# Minibinder design review: probable glycine cleavage system H protein

The target is the probable glycine cleavage system H protein.

Target sequence: MADNSEVRDDLRYTVNDEWAKAEGGNVRVGITDHAQEQLTDIVFVELPKAGTKVRQGEVIGQVESVKTVAAINAPVSGEIVQVNEELEDAPQKFNESPYGEGWLAVIKMDDPSEYDGLLDADGYRKKLSE

Starting binder: SRARVKREIRRFFRALLRLLRAGDGALVEEMKRMIYEIMDMIRRSGLDMDYYMYVLRRMLADLQ

Predicted structure:
């Protein structure tokens, strides 16, 4: 249990190290501080396209680091309505500000109950300890 | 152009990642040569690619 990564109390989390924040009927999505620490320097991203319909758990993008390539999965089902295009020119924002400038996409939720079923901060901290 | 240089950098990183994942220590000198070549290409371009230069330098240090 040497993980000192930040876990924010106002977010929900997946078991695949994505964070989700409800903003009305929408969910903002990114990778956690833990994920960016494990990946190290992120150099490229493959972003989803706005207008794409996705299902919970579906791969919607990927990040390429000097260590590996990792998929980013949709935390909820819906339609991607906004994408952070700045990440194409500044992928380091995933590392520098995973919960701020490093957001990936916004999804208009099909089913708000999917968000309620995600891990809260304590659940995610417990997942990280295992 | 910036876009062309970025495409070359991405191609380079993907090739380098494949070598790193192979885990073959015999390829370390080849990887160093690849890193020096792309750093030189960035320098010759005159473009401000400070982040990619930073990452490439860290990769070189890790290969020492």
């Amino acid at each position: 249990m040497a993980d000192n990564s930040e876990v924010r109390d106002d977010l929900r989390y997946t078991v695949n190290d994505e964070w989700a924040k409800a903003e009305g009927g929408n969910v903002r999505v990114g990778i956690t501080d833990h994920a960016q620490e494990q990946l190290t320097d992120i150099v490229f991203v493959e972003l989803p396209k706005a207008g794409t319909k996705v299902r919970q758990g579906e791969v919607i993008g990927q990040v390429e680091s000097v260590k590996t390539v990792a998929a980013i999965n949709a935390p909820v089902s819906g339609e991607i309505v906004q994408v952070n295009e700045e990440l194409e020119d500044a992928p380091q924002k995933f590392n520098e500000s995973p919960y701020g400038e490093g957001w990936l996409a916004v999804i208009k939720m099909d089913d708000p109950s999917e968000y309620d079923g995600l891990l809260d901060a304590d659940g995610y901290r417990k997942k990280l300890s295992e | 152009s910036r876009a062309r240089v970025k495409r070359e950098i991405r191609r380079f990183f993907r090739a380098l990642l494949r070598l790193l994942r192979a885990g073959d220590g015999a390829l370390v000198e080849e990887m160093k040569r690849m890193i020096y070549e792309i750093m030189d290409m960035i320098r010759r371009s005159g473009l401000d690619m400070d982040y990619y230069m930073y990452v490439l330098r860290r990769m070189l240090a890790d290969l020492q």

All structures and binding outcomes here are computed predictions, not measurements.

## 1. R21K

Binder R21, on helix 1, only grazes target K67, T68 and V69. Predicted affinity after R21K stands above that of the starting design, and this variant becomes the template for further substitutions. K21 makes no lasting contact, while binder F13 trades target F44 for V66. These contacts do not clearly explain the gain.

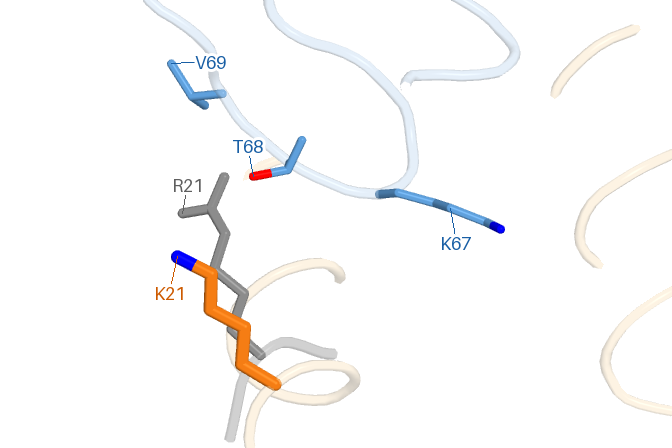
R21K beside target K67, T68 and V69, with the old side chain gray, the new one orange and target residues blue. Dashes in these pictures mark polar contacts in a single prediction; only those that persist from model to model count as bonds in the text.

## 2. I9M

Binder I9, on helix 1, rests against target F44. With I9M in place, the binder is predicted to hold the target about as before, so the template keeps I9. Methionine loses the contact, but binder F13, R14 and L17 now reach target F44, which may compensate.

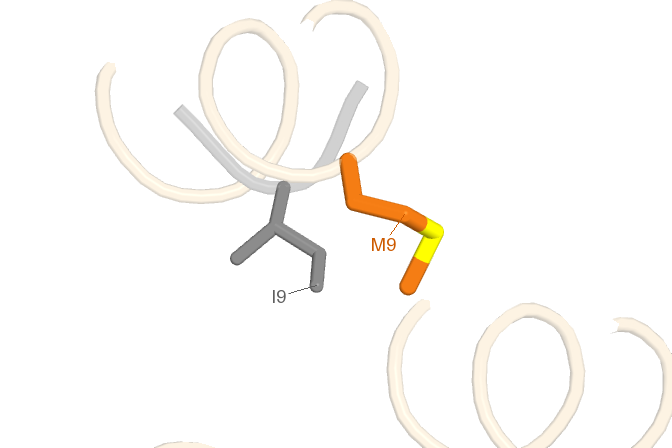
I9M, with the old binder overlaid on the new pose and no target residue near enough to show.

## 3. Y51M

Binder Y51, on helix 3, hydrogen-bonds to the backbone of target I42 and touches I42, V43 and Q92. The Y51M variant is modelled as a far worse binder than the template and is dropped. Methionine meets target V43, P91 and Q92 but has no hydroxyl, so the lost hydrogen bond is a likely cause.

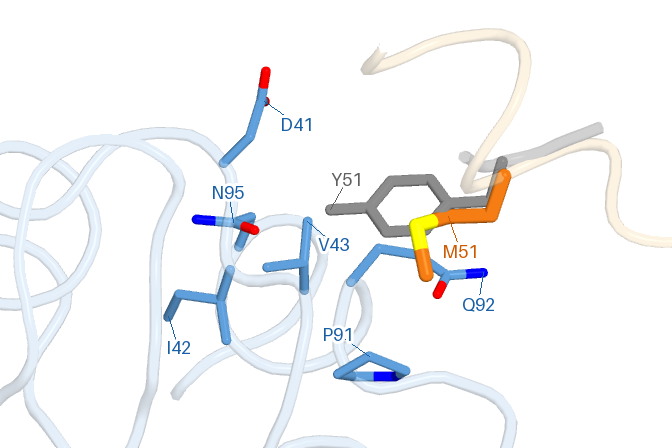
Y51M among target I42, V43, P91 and Q92.

## 4. F13V

Binder F13, on helix 1, lies against target V43 and V66. Carrying F13V, the binder is expected to bind less readily, and F13 stays. Valine touches only target F44, and neighbouring contacts rearrange. Its short, branched side chain probably covers this hydrophobic patch less well, and it is also less suited to a helix.

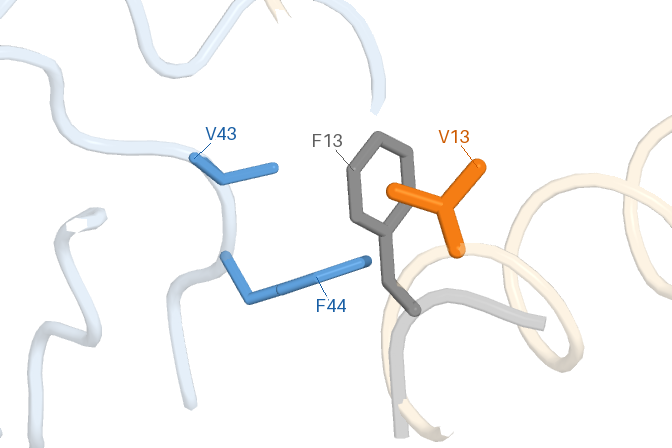
F13V near target V43 and F44, with the old binder overlaid on the new pose.

## 5. Y51L

Leucine replaces binder Y51, the hydrogen-bond partner of target I42. Computed affinity after Y51L falls far below that of the template, which is retained. L51 touches target P91 and Q92 but loses I42 and V43. As with methionine, hydrophobic bulk seems unable to replace tyrosine's ring and hydroxyl.

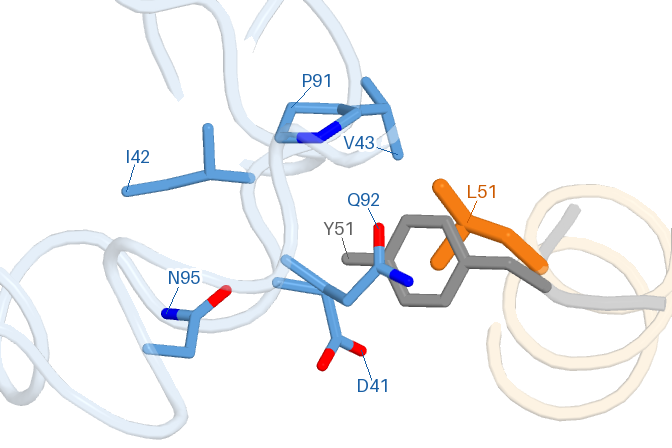
Y51L with target I42, V43, P91 and Q92.

## 6. F13W

Tryptophan replaces binder F13, which contacts target V43 and V66. Once F13W is made, the binder is predicted to bind more loosely, so the template is unchanged. W13 keeps target V43 and exchanges V66 for F44. Taken with valine, this suggests a site that prefers an intermediate size.

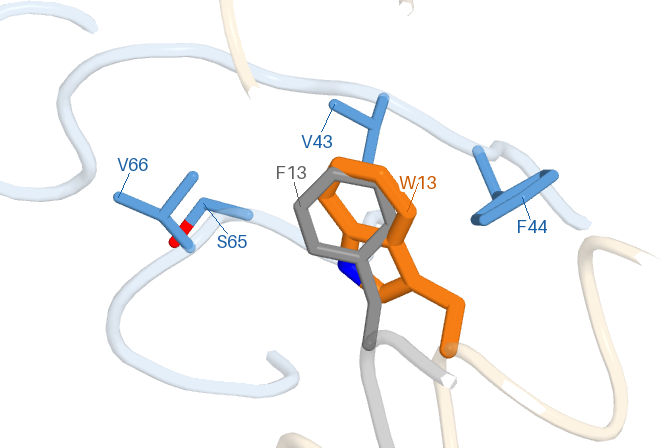
F13W beside target V43, F44, S65 and V66.

## 7. M59W

Binder M59, on helix 3, leans on target loop residue V66. The M59W variant is a worse predicted binder than the template and is set aside. Tryptophan touches the same valine and nothing more. The contacts leave the loss unexplained, though a rigid ring may fit less easily than flexible methionine.

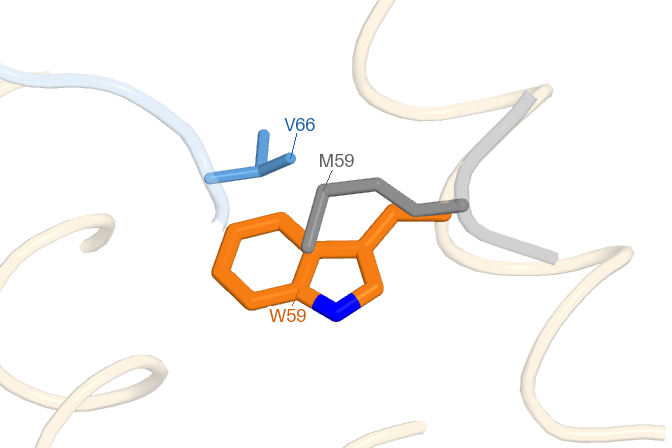
M59W next to target V66.

## 8. K21I

Binder K21 has no stable partner on the target. With K21I, the modelled binder now binds more readily and becomes the template. Isoleucine settles against target T68, plausibly giving that strand a compact nonpolar neighbour. Other helix 1 contacts change too: binder F13 and R14 replace I9 on target F44, and binder R10 takes over from K6 in bonding to the backbone of target E88.

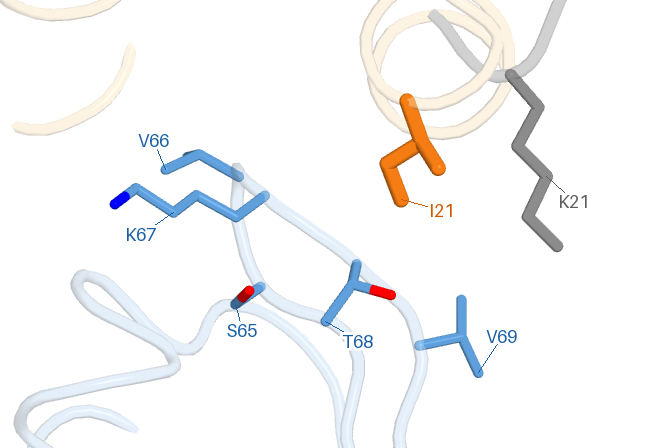
K21I along target S65 to V69, with the old binder overlaid on the new pose.

## 9. F13M

In this template, binder F13 covers target V43 and F44. Predicted affinity after F13M stands roughly level with that of the template, and F13 remains. Methionine preserves both contacts. Unlike valine or tryptophan on the earlier template, it apparently offers a suitable fit, suggesting that an aromatic ring is not essential.

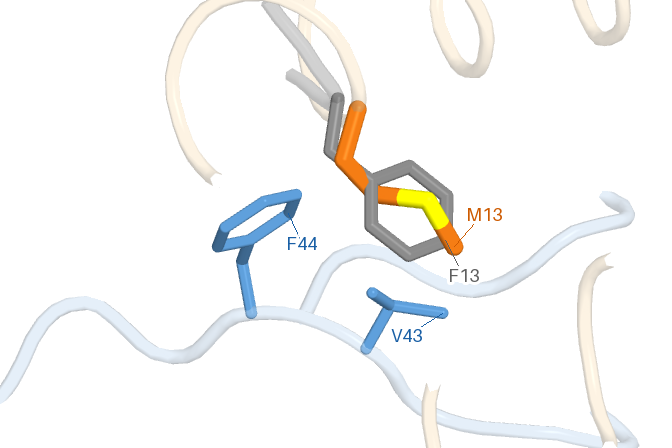
F13M against target V43 and F44.

## 10. L17N

Binder L17, on helix 1, nestles among target V43, F44, E64, S65 and V66. With L17N in place, predicted binding is far looser, and the template keeps leucine. Asparagine hydrogen-bonds to the backbone of target V66 and K67, and the binder shifts position. The new bonds probably cannot repay the loss of broad hydrophobic packing.

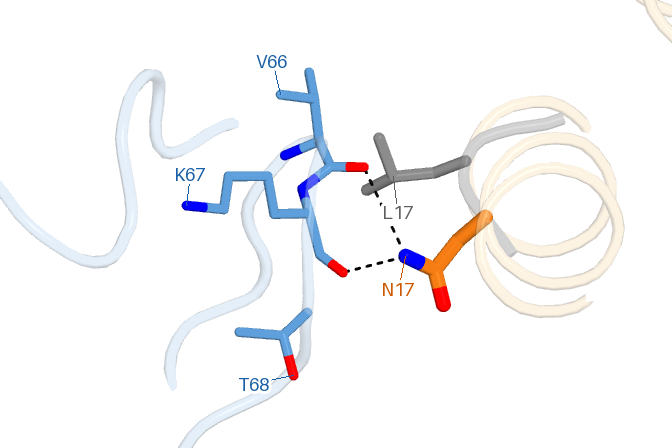
L17N near target V66, K67 and T68, with the old binder overlaid on the new pose.

## 11. L20Y

Binder L20, on helix 1, touches target V66. The L20Y variant is computed to be a better binder than the template and replaces it. Tyrosine retains that contact, and binder Y52 gains one with target V43. The ring may cover the valine more fully or help seat helix 3.

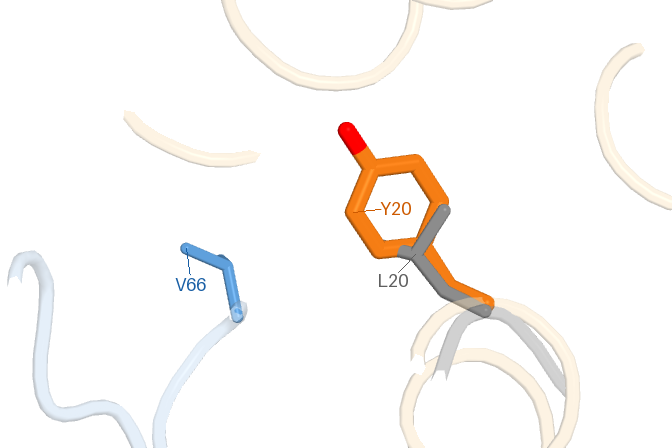
L20Y beside target V66.

## 12. I21V

Binder I21 now sits against target K67 and T68. Carrying I21V, the binder is expected to bind much as before, so I21 stays. Valine contacts target V66 and K67 instead. Either branched hydrophobic residue seems able to find a resting place along this stretch.

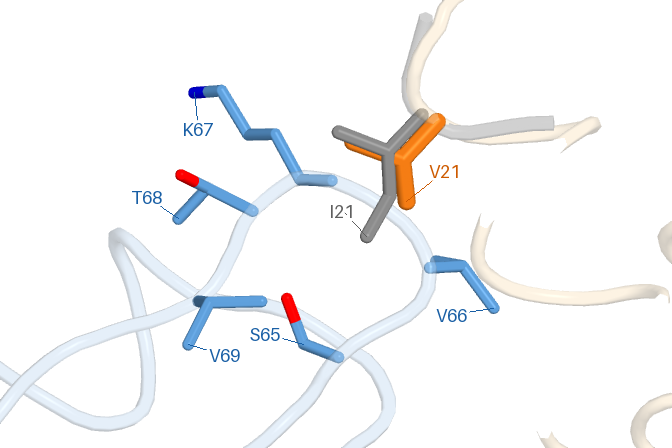
I21V alongside target V66, K67 and T68.

## 13. R18Y

Binder R18, on helix 1, has no persistent target contact in this template. Modelled affinity after R18Y stands far below that of the template, and the substitution is discarded. Y18 finds no steady partner either, yet the binder moves: its R10, R14 and L17 lose interactions with target E88, F44 and V43, respectively. Direct contacts do not explain the shift. Lost positive charge might, since R18 pairs with target E64 in an earlier template.

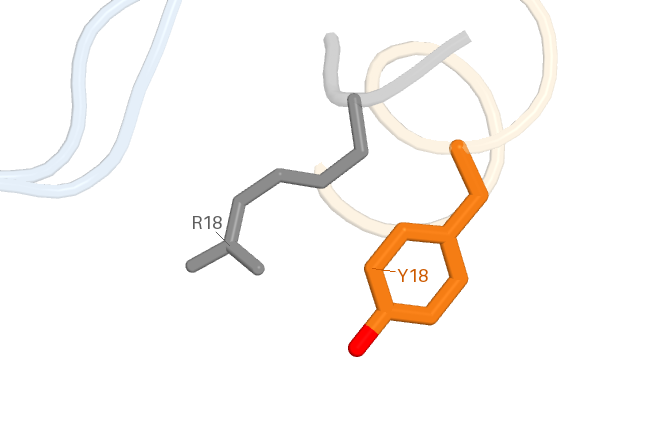
R18Y, with the old binder overlaid on the new pose and no target residue near enough to show.

## 14. Y51A

Binder Y51 bonds to the backbone of target I42 and here touches I42, P91 and Q92. Once Y51A is made, the binder is predicted to bind more loosely, so tyrosine stays. Alanine merely brushes target Q92. All three replacements lose the backbone bond, supporting its importance. The contacts do not explain why alanine costs less than methionine or leucine, although the templates differ.

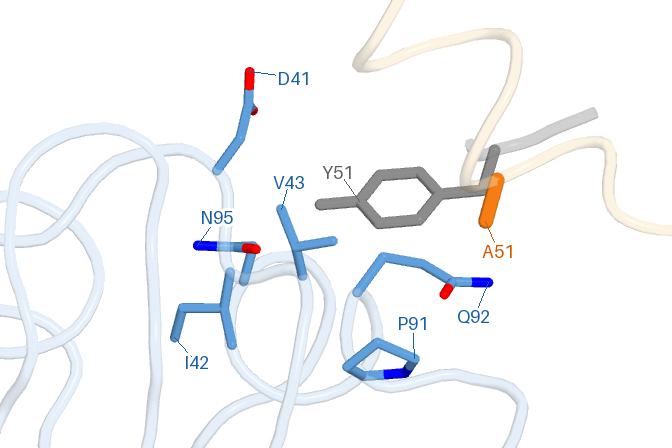
Y51A among target I42, V43, P91 and Q92.

## 15. K6A

Binder K6, on helix 1, forms a salt bridge with target D89. The K6A variant is predicted to be about as good a binder as the template, which keeps K6. Alanine loses the bridge, and binder R10 loses its bond to the backbone of target E88. These interactions probably contribute little, as is common for polar contacts competing with water.

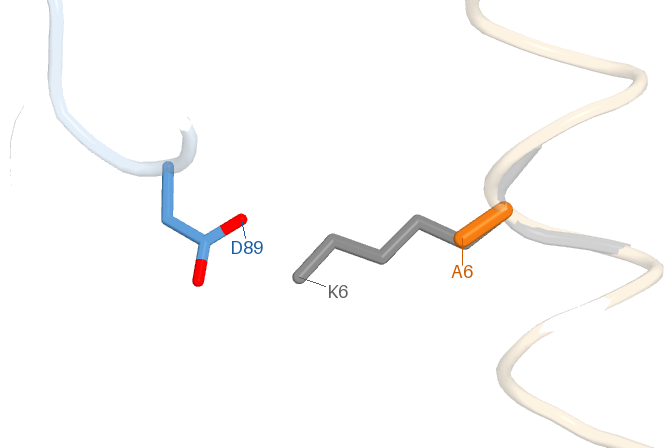
K6A near target D89.

## 16. R14L

Binder R14, on helix 1, lies across target F44 and E64 and forms salt bridges with E46 and E64. With R14L, the binder is expected to bind far less readily, and arginine is retained. Leucine keeps only target F44, while binder L17 loses target V43. Losing the charge pairing with both glutamates is the likely cause.

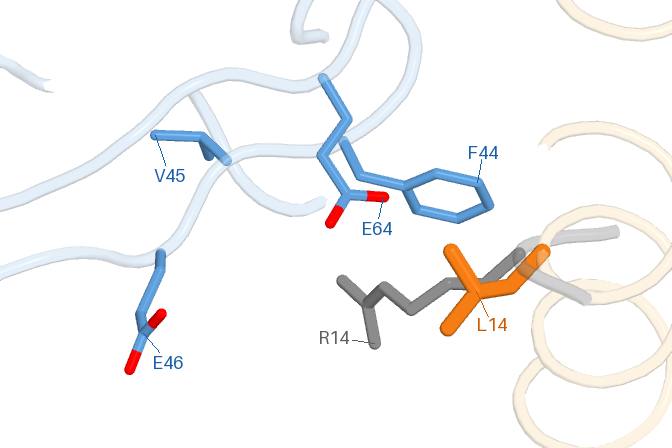
R14L facing target F44, V45, E46 and E64.

## Final design and target preferences

The best design carries L20Y and R21I, the latter by way of K21, and is predicted to bind far better than the start.

Final binder: SRARVKREIRRFFRALLRLYIAGDGALVEEMKRMIYEIMDMIRRSGLDMDYYMYVLRRMLADLQ

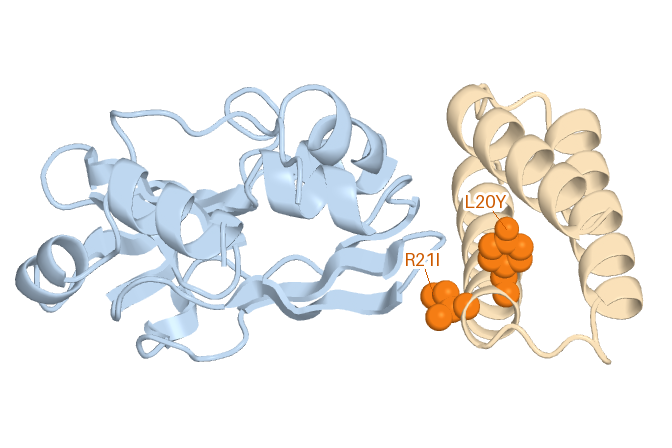
The final complex, with the target pale blue, the binder pale orange and side chains that differ from the start as orange spheres.

The predictions favor a hydrophobic binder face over target V43, F44 and V66. That means leucine rather than polar asparagine at binder position 17, and phenylalanine or methionine at 13, avoiding valine and tryptophan. Along target V66 to T68, they favor tyrosine at binder position 20, isoleucine or valine at 21, and methionine over tryptophan at 59.

Around that face, the models favor keeping binder Y51 for its bond to the backbone of target I42, and binder R14 for target E46 and E64. Nonpolar replacements are costly at both. Binder R18 is also best kept despite lacking a steady contact, though only tyrosine is compared with it. Binder positions 6 and 9 appear more forgiving, accepting alanine and methionine, respectively. Binder R10, Y52, V55 and R58 also contact the target, but their preferences remain untested.